# Reshaping a nanobody against a cold shock protein

Target, a cold shock protein from Austwickia chelonae: MQASVHRYDEASGKAQVVTDAGEVLTVSATVVRSSGFHRLRIGQRLSLGLDESASVVRISVPGIEPRQSPAGTTPDTA

Starting nanobody (VHH): QVQLVESGGGLVQAGGSLRLSCAASGFDTSTDDLGWYRQAPGKEREFVAAIRWSDGTTYYADSVKGRFTISRDNAKNTVYLQMNSLKPEDTAVYYCAVISLKLDDSGRGRAYWGQGTQVTVSS

The predicted pose of the binder on its target:
């Protein structure tokens, strides 16, 4: 599932994202940092990982999907 | 309930300017952002700019900072997008948006979209 960063609070580190389906989800500061981001940019595209309660539990840079290279590959940019 | 009416799109040469308008109704002035997204052919809809209606704080995508200015007429519930120094990559359908941060029955906020206005920037 992909989304755009709509709000990002630099002080708290919390983000709100708008999914391609038109839903607004909150990404906690803990999830942002545990996903490897120091900060987010307004309008940045993200792939979301959700749990069974539909809470965001991880985020990543959207990949280029045809094929990934062997070990050592960095995440692709969208 | 939420109603959005965009205007101001058109054809303009690169380096030119356009001003978009959106009259909005049915949104919540305490919780909602109003703003603009855009969608080019074959691409995903992307954020452009927004205003937090409660306090007037503005937000911009990096690709438009310094060129686009979002503003509002609070009394008319109208949001504007001044687009300067337009580039061919700005060509898209521009959608007025209400982004509601108030949770619905499924515990999520929701985006509401207008019908869109075409902006075409020729080189």
């Amino acid at each position: 599932m992909q989304a755009s960063v709509h709000r990002y609070d630099e002080a708290s580190g919390k983000a709100q994202v708008v999914t391609d389906a038109g839903e607004v989800l909150t990404v906690s500061a803990t999830v942002v940092r545990s996903s490897g981001f120091h900060r987010l940019r307004i309008g940045q595209r993200l792939s979301l990982g959700l749990d069974e309660s539909a809470s965001v539990v991880r985020i990543s840079v959207p990949g280029i999907e045809p094929r990934q290279s062997p070990a050592g590959t960095t995440p692709d940019t969208a | 309930q939420v109603q959005l009416v965009e205007s101001g799109g058109g054809l303009v040469q690169a380096g030119g300017s356009l001003r978009l308008s959106c009259a909005a109704s049915g949104f919540d002035t305490s919780t909602d952002d109003l703003g603009w997204y855009r969608q080019a052919p074959g691409k995903e809809r992307e954020f452009v700019a927004a205003i937090r209606w409660s306090d007037g704080t503005t937000y911009y995508a990096d690709s438009v900072k310094g060129r686009f200015t979002i503003s509002r007429d609070n009394a008319k519930n109208t949001v504007y997008l001044q687009m300067n120094s337009l580039k061919p990559e700005d060509t898209a359908v521009y959608y007025c948006a209400v982004i509601s941060l108030k949770l619905d029955d499924s515990g999520r906020g929701r985006a509401y979209w207008g019908q869109g206005t075409q902006v075409t920037v020729s080189s």

The site lies mainly on the target's strands. It includes His6, Arg7 and Val18, the stretch from Gly22 to Thr26, and a patch from Arg41 to Arg45 that begins in a loop. Numbering is sequential along each chain and follows no antibody scheme.

All structures and outcomes here are computed, not measured. Each variant makes one or two replacements in the incumbent, the best binder so far, and these carry forward only if it becomes the new incumbent.

## Ile99Leu

Binder Ile99, in CDR3, rests against target His6 and Val18. Is Ile99Leu tolerated without loss of predicted affinity?

Result: No, predicted affinity is lost. Leucine touches the same residues, so the contacts do not explain the drop.

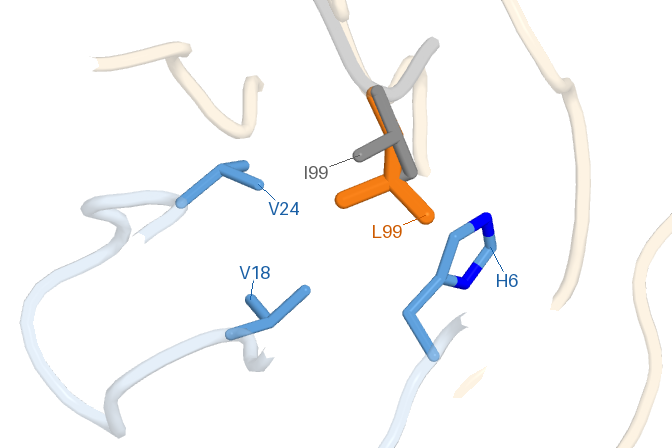
Ile99Leu near target His6, Val18 and Val24, with the old side chain gray, the new one orange and target residues blue. These views use one predicted model apiece and draw its polar contacts as dashes; a bond that most other predictions lack is treated as absent in the text.

## Asp33Tyr/Arg108Met

Binder Asp33, in CDR1, touches and hydrogen-bonds to target His6 and forms a salt bridge with Arg7. In CDR3, Arg108 pairs with target Glu23, touches Leu25 and hydrogen-bonds to the Ala54 backbone. Does Asp33Tyr/Arg108Met improve modelled binding?

Result: No, modelled binding is far worse, and no reliable pose emerges. Losing two salt bridges is a plausible cause, though neither replacement is isolated.

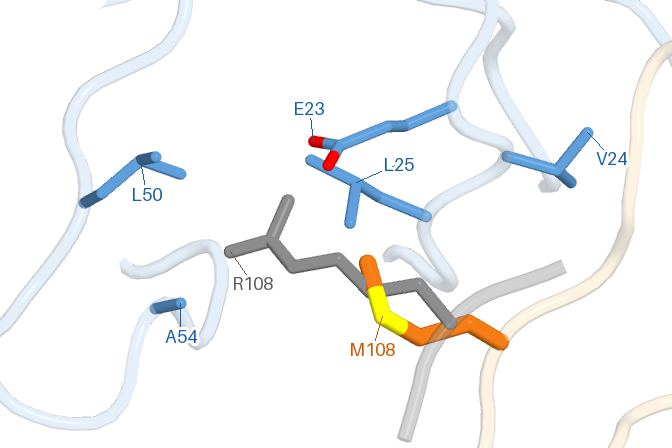
Arg108Met near target Glu23, Leu25 and Ala54.

## Leu101Asn/Gly109Phe

In CDR3, Leu101 lies against target Arg7, and binder Gly109 shares a backbone hydrogen bond with target Val24. Is Leu101Asn/Gly109Phe expected to make the binder stickier?

Result: No, it is expected to be less sticky. Asn101 hydrogen-bonds to target Arg7 and Phe109 touches target Gln16 and Val24, but the backbone bond disappears. Binder Arg52, Ile99 and Arg108 each lose a contact too, suggesting that the loop sits differently.

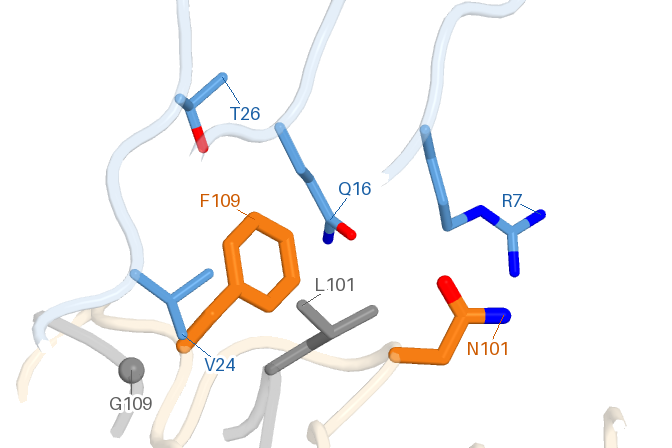
Leu101Asn/Gly109Phe with target Arg7, Gln16, Val24 and Thr26.

## Tyr59Asn

Binder Tyr59, in CDR2, leans on target Ile42. Does predicted affinity survive Tyr59Asn?

Result: Yes, and predicted affinity even improves, making this variant the incumbent. The smaller asparagine still touches target Ile42, so the ring appears dispensable, but the contacts offer no reason for the gain.

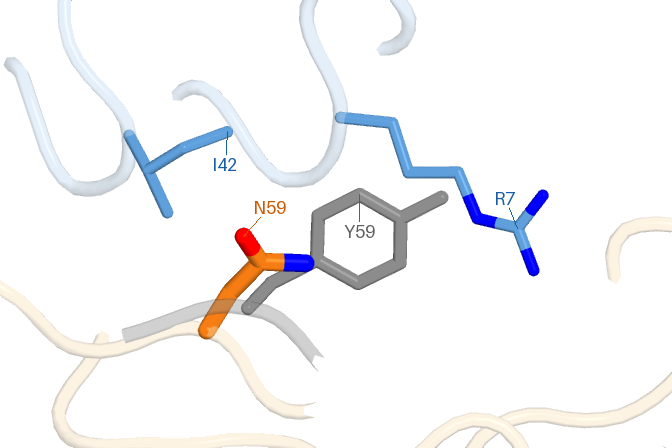
Tyr59Asn beside target Arg7 and Ile42.

## Ala50Pro/Arg110Tyr

Ala50, in CDR2, only grazes target His6, while Arg110, in CDR3, brushes target Gly22 and Val24. Does Ala50Pro/Arg110Tyr improve computed binding?

Result: No, computed binding is worse. Pro50 remains marginal and Tyr110 meets target Glu23, but two framework hydrogen bonds vanish: binder Tyr37 to target His6, and the binder's Arg45 backbone to the target's Arg45. Either replacement might shift how the framework sits.

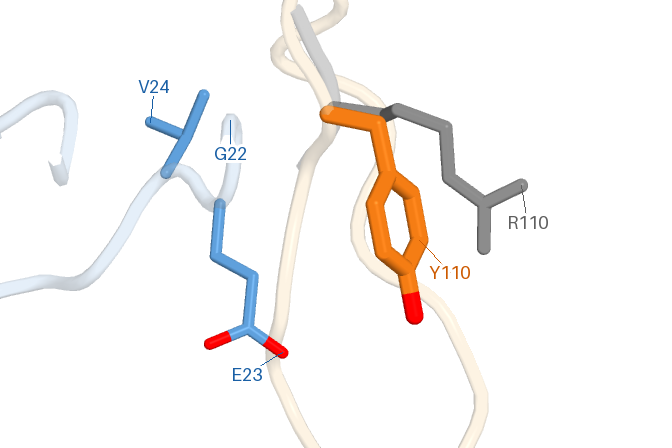
Arg110Tyr beside target Gly22, Glu23 and Val24.

## Ala111Leu

Binder Ala111, in CDR3, sits against target Gly22, and their backbones share a hydrogen bond. Is Ala111Leu predicted to make the binder stickier?

Result: No, it is predicted to be far less sticky. Leucine keeps those contacts and reaches target Val18, while binder Glu44 gains a salt bridge with target Arg45. However, binder Tyr37 loses target His6 and Val18, and binder Arg45 loses its backbone bond. The larger side chain probably crowds Tyr37 away.

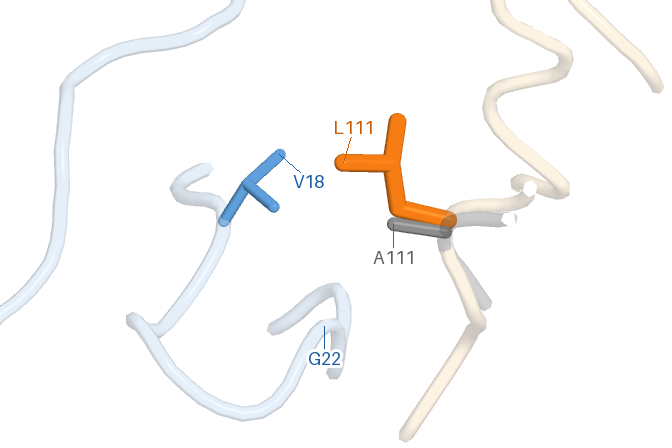
Ala111Leu next to target Val18 and Gly22.

## Asp33Glu

Binder Asp33 engages both target His6 and Arg7. Is Asp33Glu, which keeps the charge but adds a carbon, tolerated?

Result: No, predicted affinity falls. Glutamate retains the hydrogen bond and salt bridge but no longer nestles against target His6. Length seems to matter as well as charge.

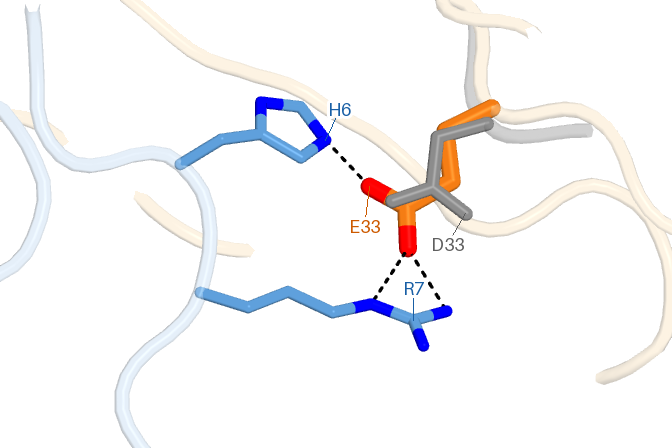
Asp33Glu with target His6 and Arg7.

## Asn59Ile/Ile99Leu

Binder Asn59 touches target Ile42, and binder Ile99 touches target His6 and Val18. Does Asn59Ile/Ile99Leu strengthen modelled binding?

Result: No, modelled binding is much weaker, with no dependable pose to inspect. Ile99Leu was already unfavorable alone, and Asn59Ile may add to the harm.

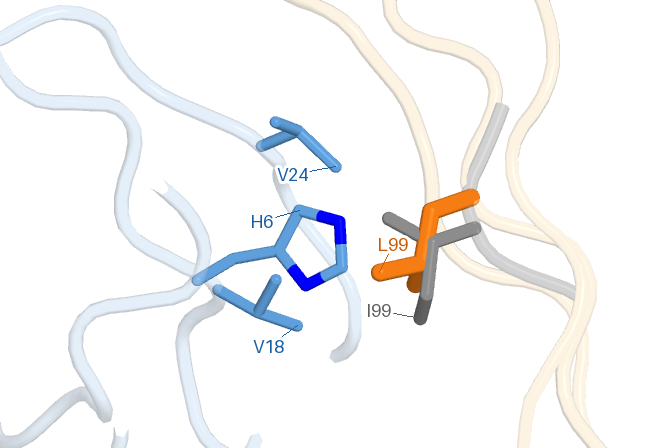
Ile99Leu among target His6, Val18 and Val24.

## Asp33Asn/Arg52Lys

Binder Asp33 pairs with target Arg7, while Arg52, in CDR2, lies against that same arginine despite their like charges. Is Asp33Asn/Arg52Lys expected to give a stickier binder?

Result: No, a far less sticky one is expected, and its placement is uncertain. The pair removes a negative partner for target Arg7 while keeping a positive charge nearby, which may explain the loss.

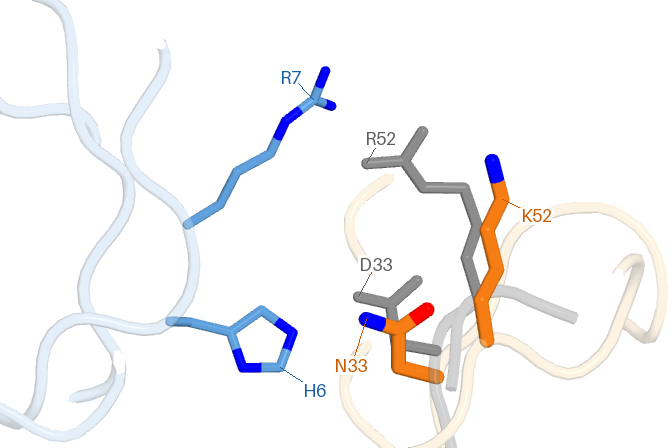
Asp33Asn/Arg52Lys near target His6 and Arg7.

## Gly109Arg/Ala111Lys

Binder Gly109 and Ala111 bond backbone to backbone with target Val24 and Gly22, respectively. Is Gly109Arg/Ala111Lys tolerated without loss of computed affinity?

Result: No, computed affinity drops sharply, and no trustworthy pose results. Two long, charged side chains may keep CDR3 from lying closely along the target strand.

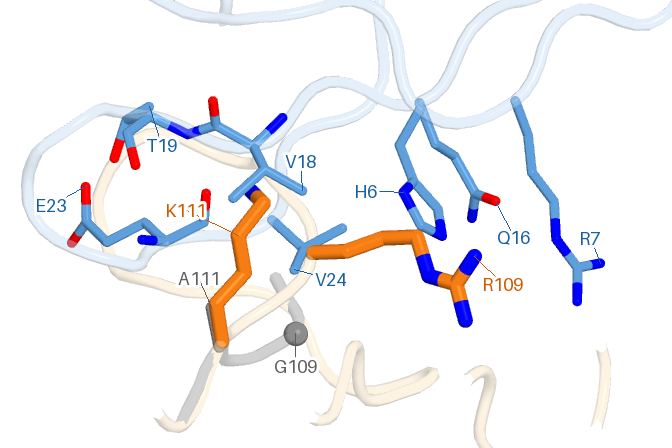
Gly109Arg/Ala111Lys laid onto the incumbent's pose, near target Gln16, Val18, Glu23 and Val24.

## Arg52Asp

Binder Arg52 holds a positive charge against target Arg7. Does reversing it with Arg52Asp improve predicted binding?

Result: No, predicted binding stays about the same, and the incumbent keeps Arg52. Aspartate forms a salt bridge with target Arg7 but gives up the packing against it, and these effects may cancel.

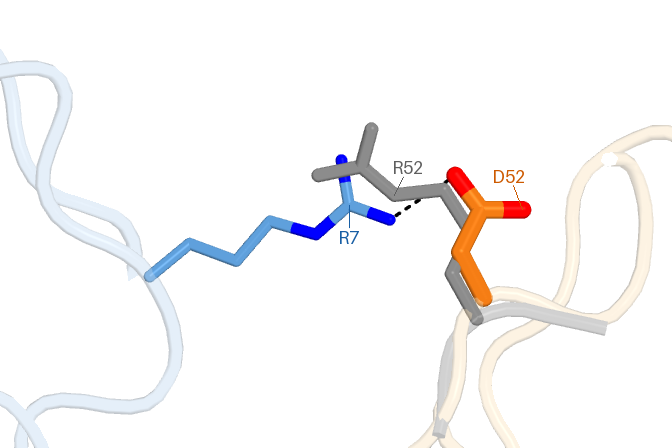
Arg52Asp beside target Arg7.

## Asn59Arg/Gly107Ser

Binder Asn59 contacts target Ile42, while Gly107, in CDR3, skims target Val24 and Thr26. Is Asn59Arg/Gly107Ser predicted to add stickiness?

Result: No, the variant is predicted to be less sticky. Ser107 stays peripheral, while Arg59 keeps target Ile42 and also presses against target Arg7. Charge repulsion is a reasonable suspect, although the serine cannot be excluded.

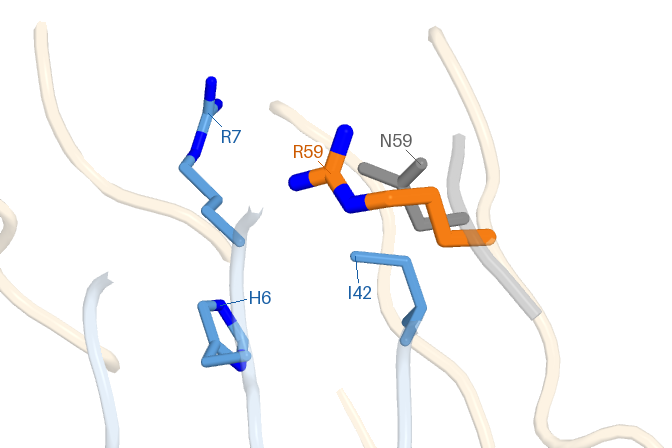
Asn59Arg with target His6, Arg7 and Ile42.

## Leu103Phe/Arg108Ile

In CDR3, Leu103 hardly reaches target Gln16 and Thr26. Binder Arg108 engages target Glu23, Leu25 and the Ala54 backbone. Does modelled affinity withstand Leu103Phe/Arg108Ile?

Result: Yes, modelled affinity even rises, and both replacements join Asn59 in the incumbent. Phe103 settles on target Val24. Ile108 lies against target Glu23 and Leu25, without arginine's salt bridge or hydrogen bond. Nonpolar packing along this strand apparently outweighs those losses, though neither replacement can be credited alone.

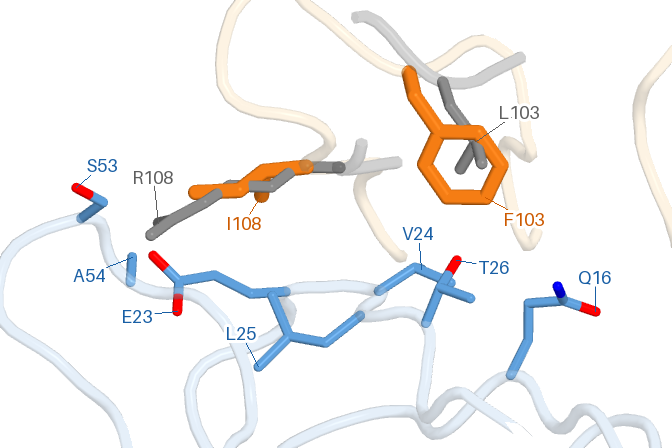
Leu103Phe/Arg108Ile near target Glu23, Val24, Leu25 and Ala54.

## Ala111Ser

Binder Ala111 still touches target Gly22 and bonds to its backbone. Does Ala111Ser improve computed binding?

Result: Yes, computed binding goes up, and this variant becomes the incumbent. Serine keeps both contacts and adds a side-chain hydrogen bond to the target's Gly22 backbone. Binder Arg45 also gains a bond to the backbone of target Thr19, and binder Leu101 reaches target Gln16. A hydroxyl seems small enough to add a bond without crowding.

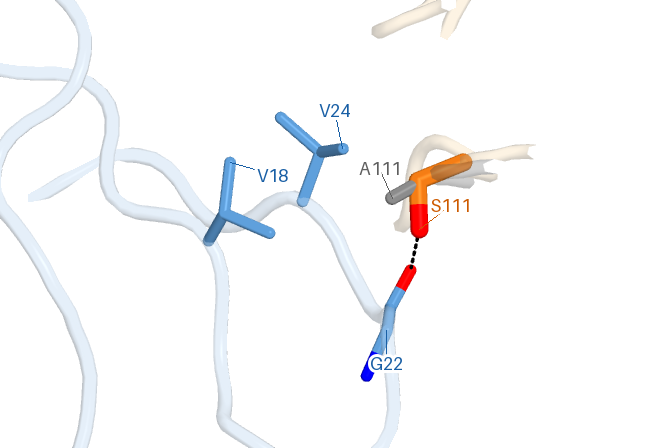
Ala111Ser beside target Val18, Gly22 and Val24.

## Thr29Ser

Binder Thr29, in CDR1, makes no lasting contact with the target. Is Thr29Ser expected to make the binder stickier?

Result: No, expected stickiness is about unchanged, so Thr29 stays. Serine does not engage the target either, which probably explains the indifference.

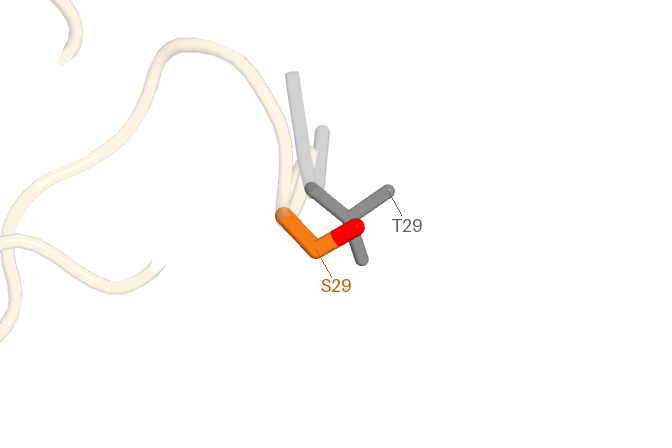
Thr29Ser, with no target residue close enough to draw.

## Ser100Glu

Binder Ser100, in CDR3, makes only glancing contact with target Val24. Is Ser100Glu tolerated without loss of predicted affinity?

Result: No, predicted affinity declines. Glutamate itself remains marginal. Binder Tyr37 and Phe47 gain contacts with target His6, and the binder's Lys102 backbone bonds to target Gln16, but binder Phe103 leaves target Val24. The loop may rearrange at the cost of useful packing.

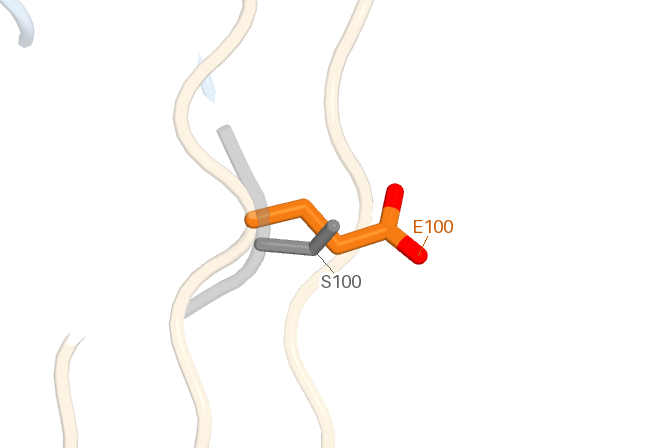
Ser100Glu, with no target residue near enough to show.

## What this target wants from a binder

The best design carries Tyr59Asn/Leu103Phe/Arg108Ile/Ala111Ser. It is predicted to bind far better than the start, with a confidently modelled interface.

Final sequence: QVQLVESGGGLVQAGGSLRLSCAASGFDTSTDDLGWYRQAPGKEREFVAAIRWSDGTTNYADSVKGRFTISRDNAKNTVYLQMNSLKPEDTAVYYCAVISLKFDDSGIGRSYWGQGTQVTVSS

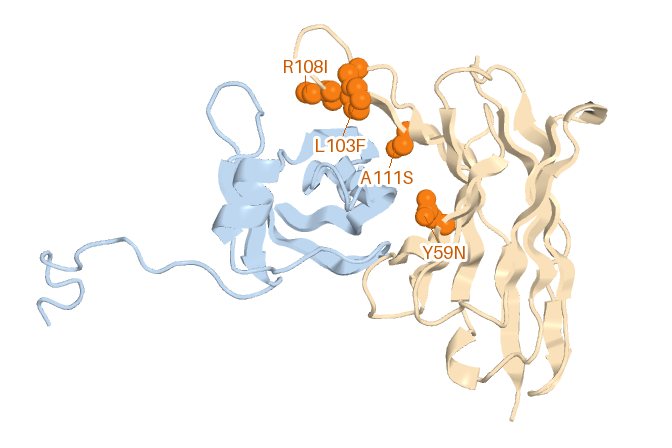
The final complex, with the target pale blue, the binder pale orange and side chains that differ from the start as orange spheres.

Around target His6 and Arg7, the predictions favor a short acid, aspartate, at binder position 33, and isoleucine over leucine at 99. Binder Leu101 adds packing here, while position 52 accepts arginine or aspartate about equally.

Along target Gly22 to Leu25, they favor a CDR3 that bonds backbone to backbone through small residues, Gly109 and Ser111, supported by the nonpolar pair Phe103 and Ile108.

At target Ile42, they favor asparagine over tyrosine at binder position 59. The framework completes this patch, although these positions were never varied: binder Phe47 covers target Ile42 and Gly43, binder Asp62 and Glu44 pair with target Arg41 and Arg45, and binder Arg45 bonds to the backbone of target Thr19 and Asp20.

The predictions discourage bulk at binder position 111 and glutamate at 33 or 100. Paired replacements also suggest avoiding large residues at 109, neutral ones at 33, and arginine or isoleucine at 59. Judge each new contact together with what it displaces.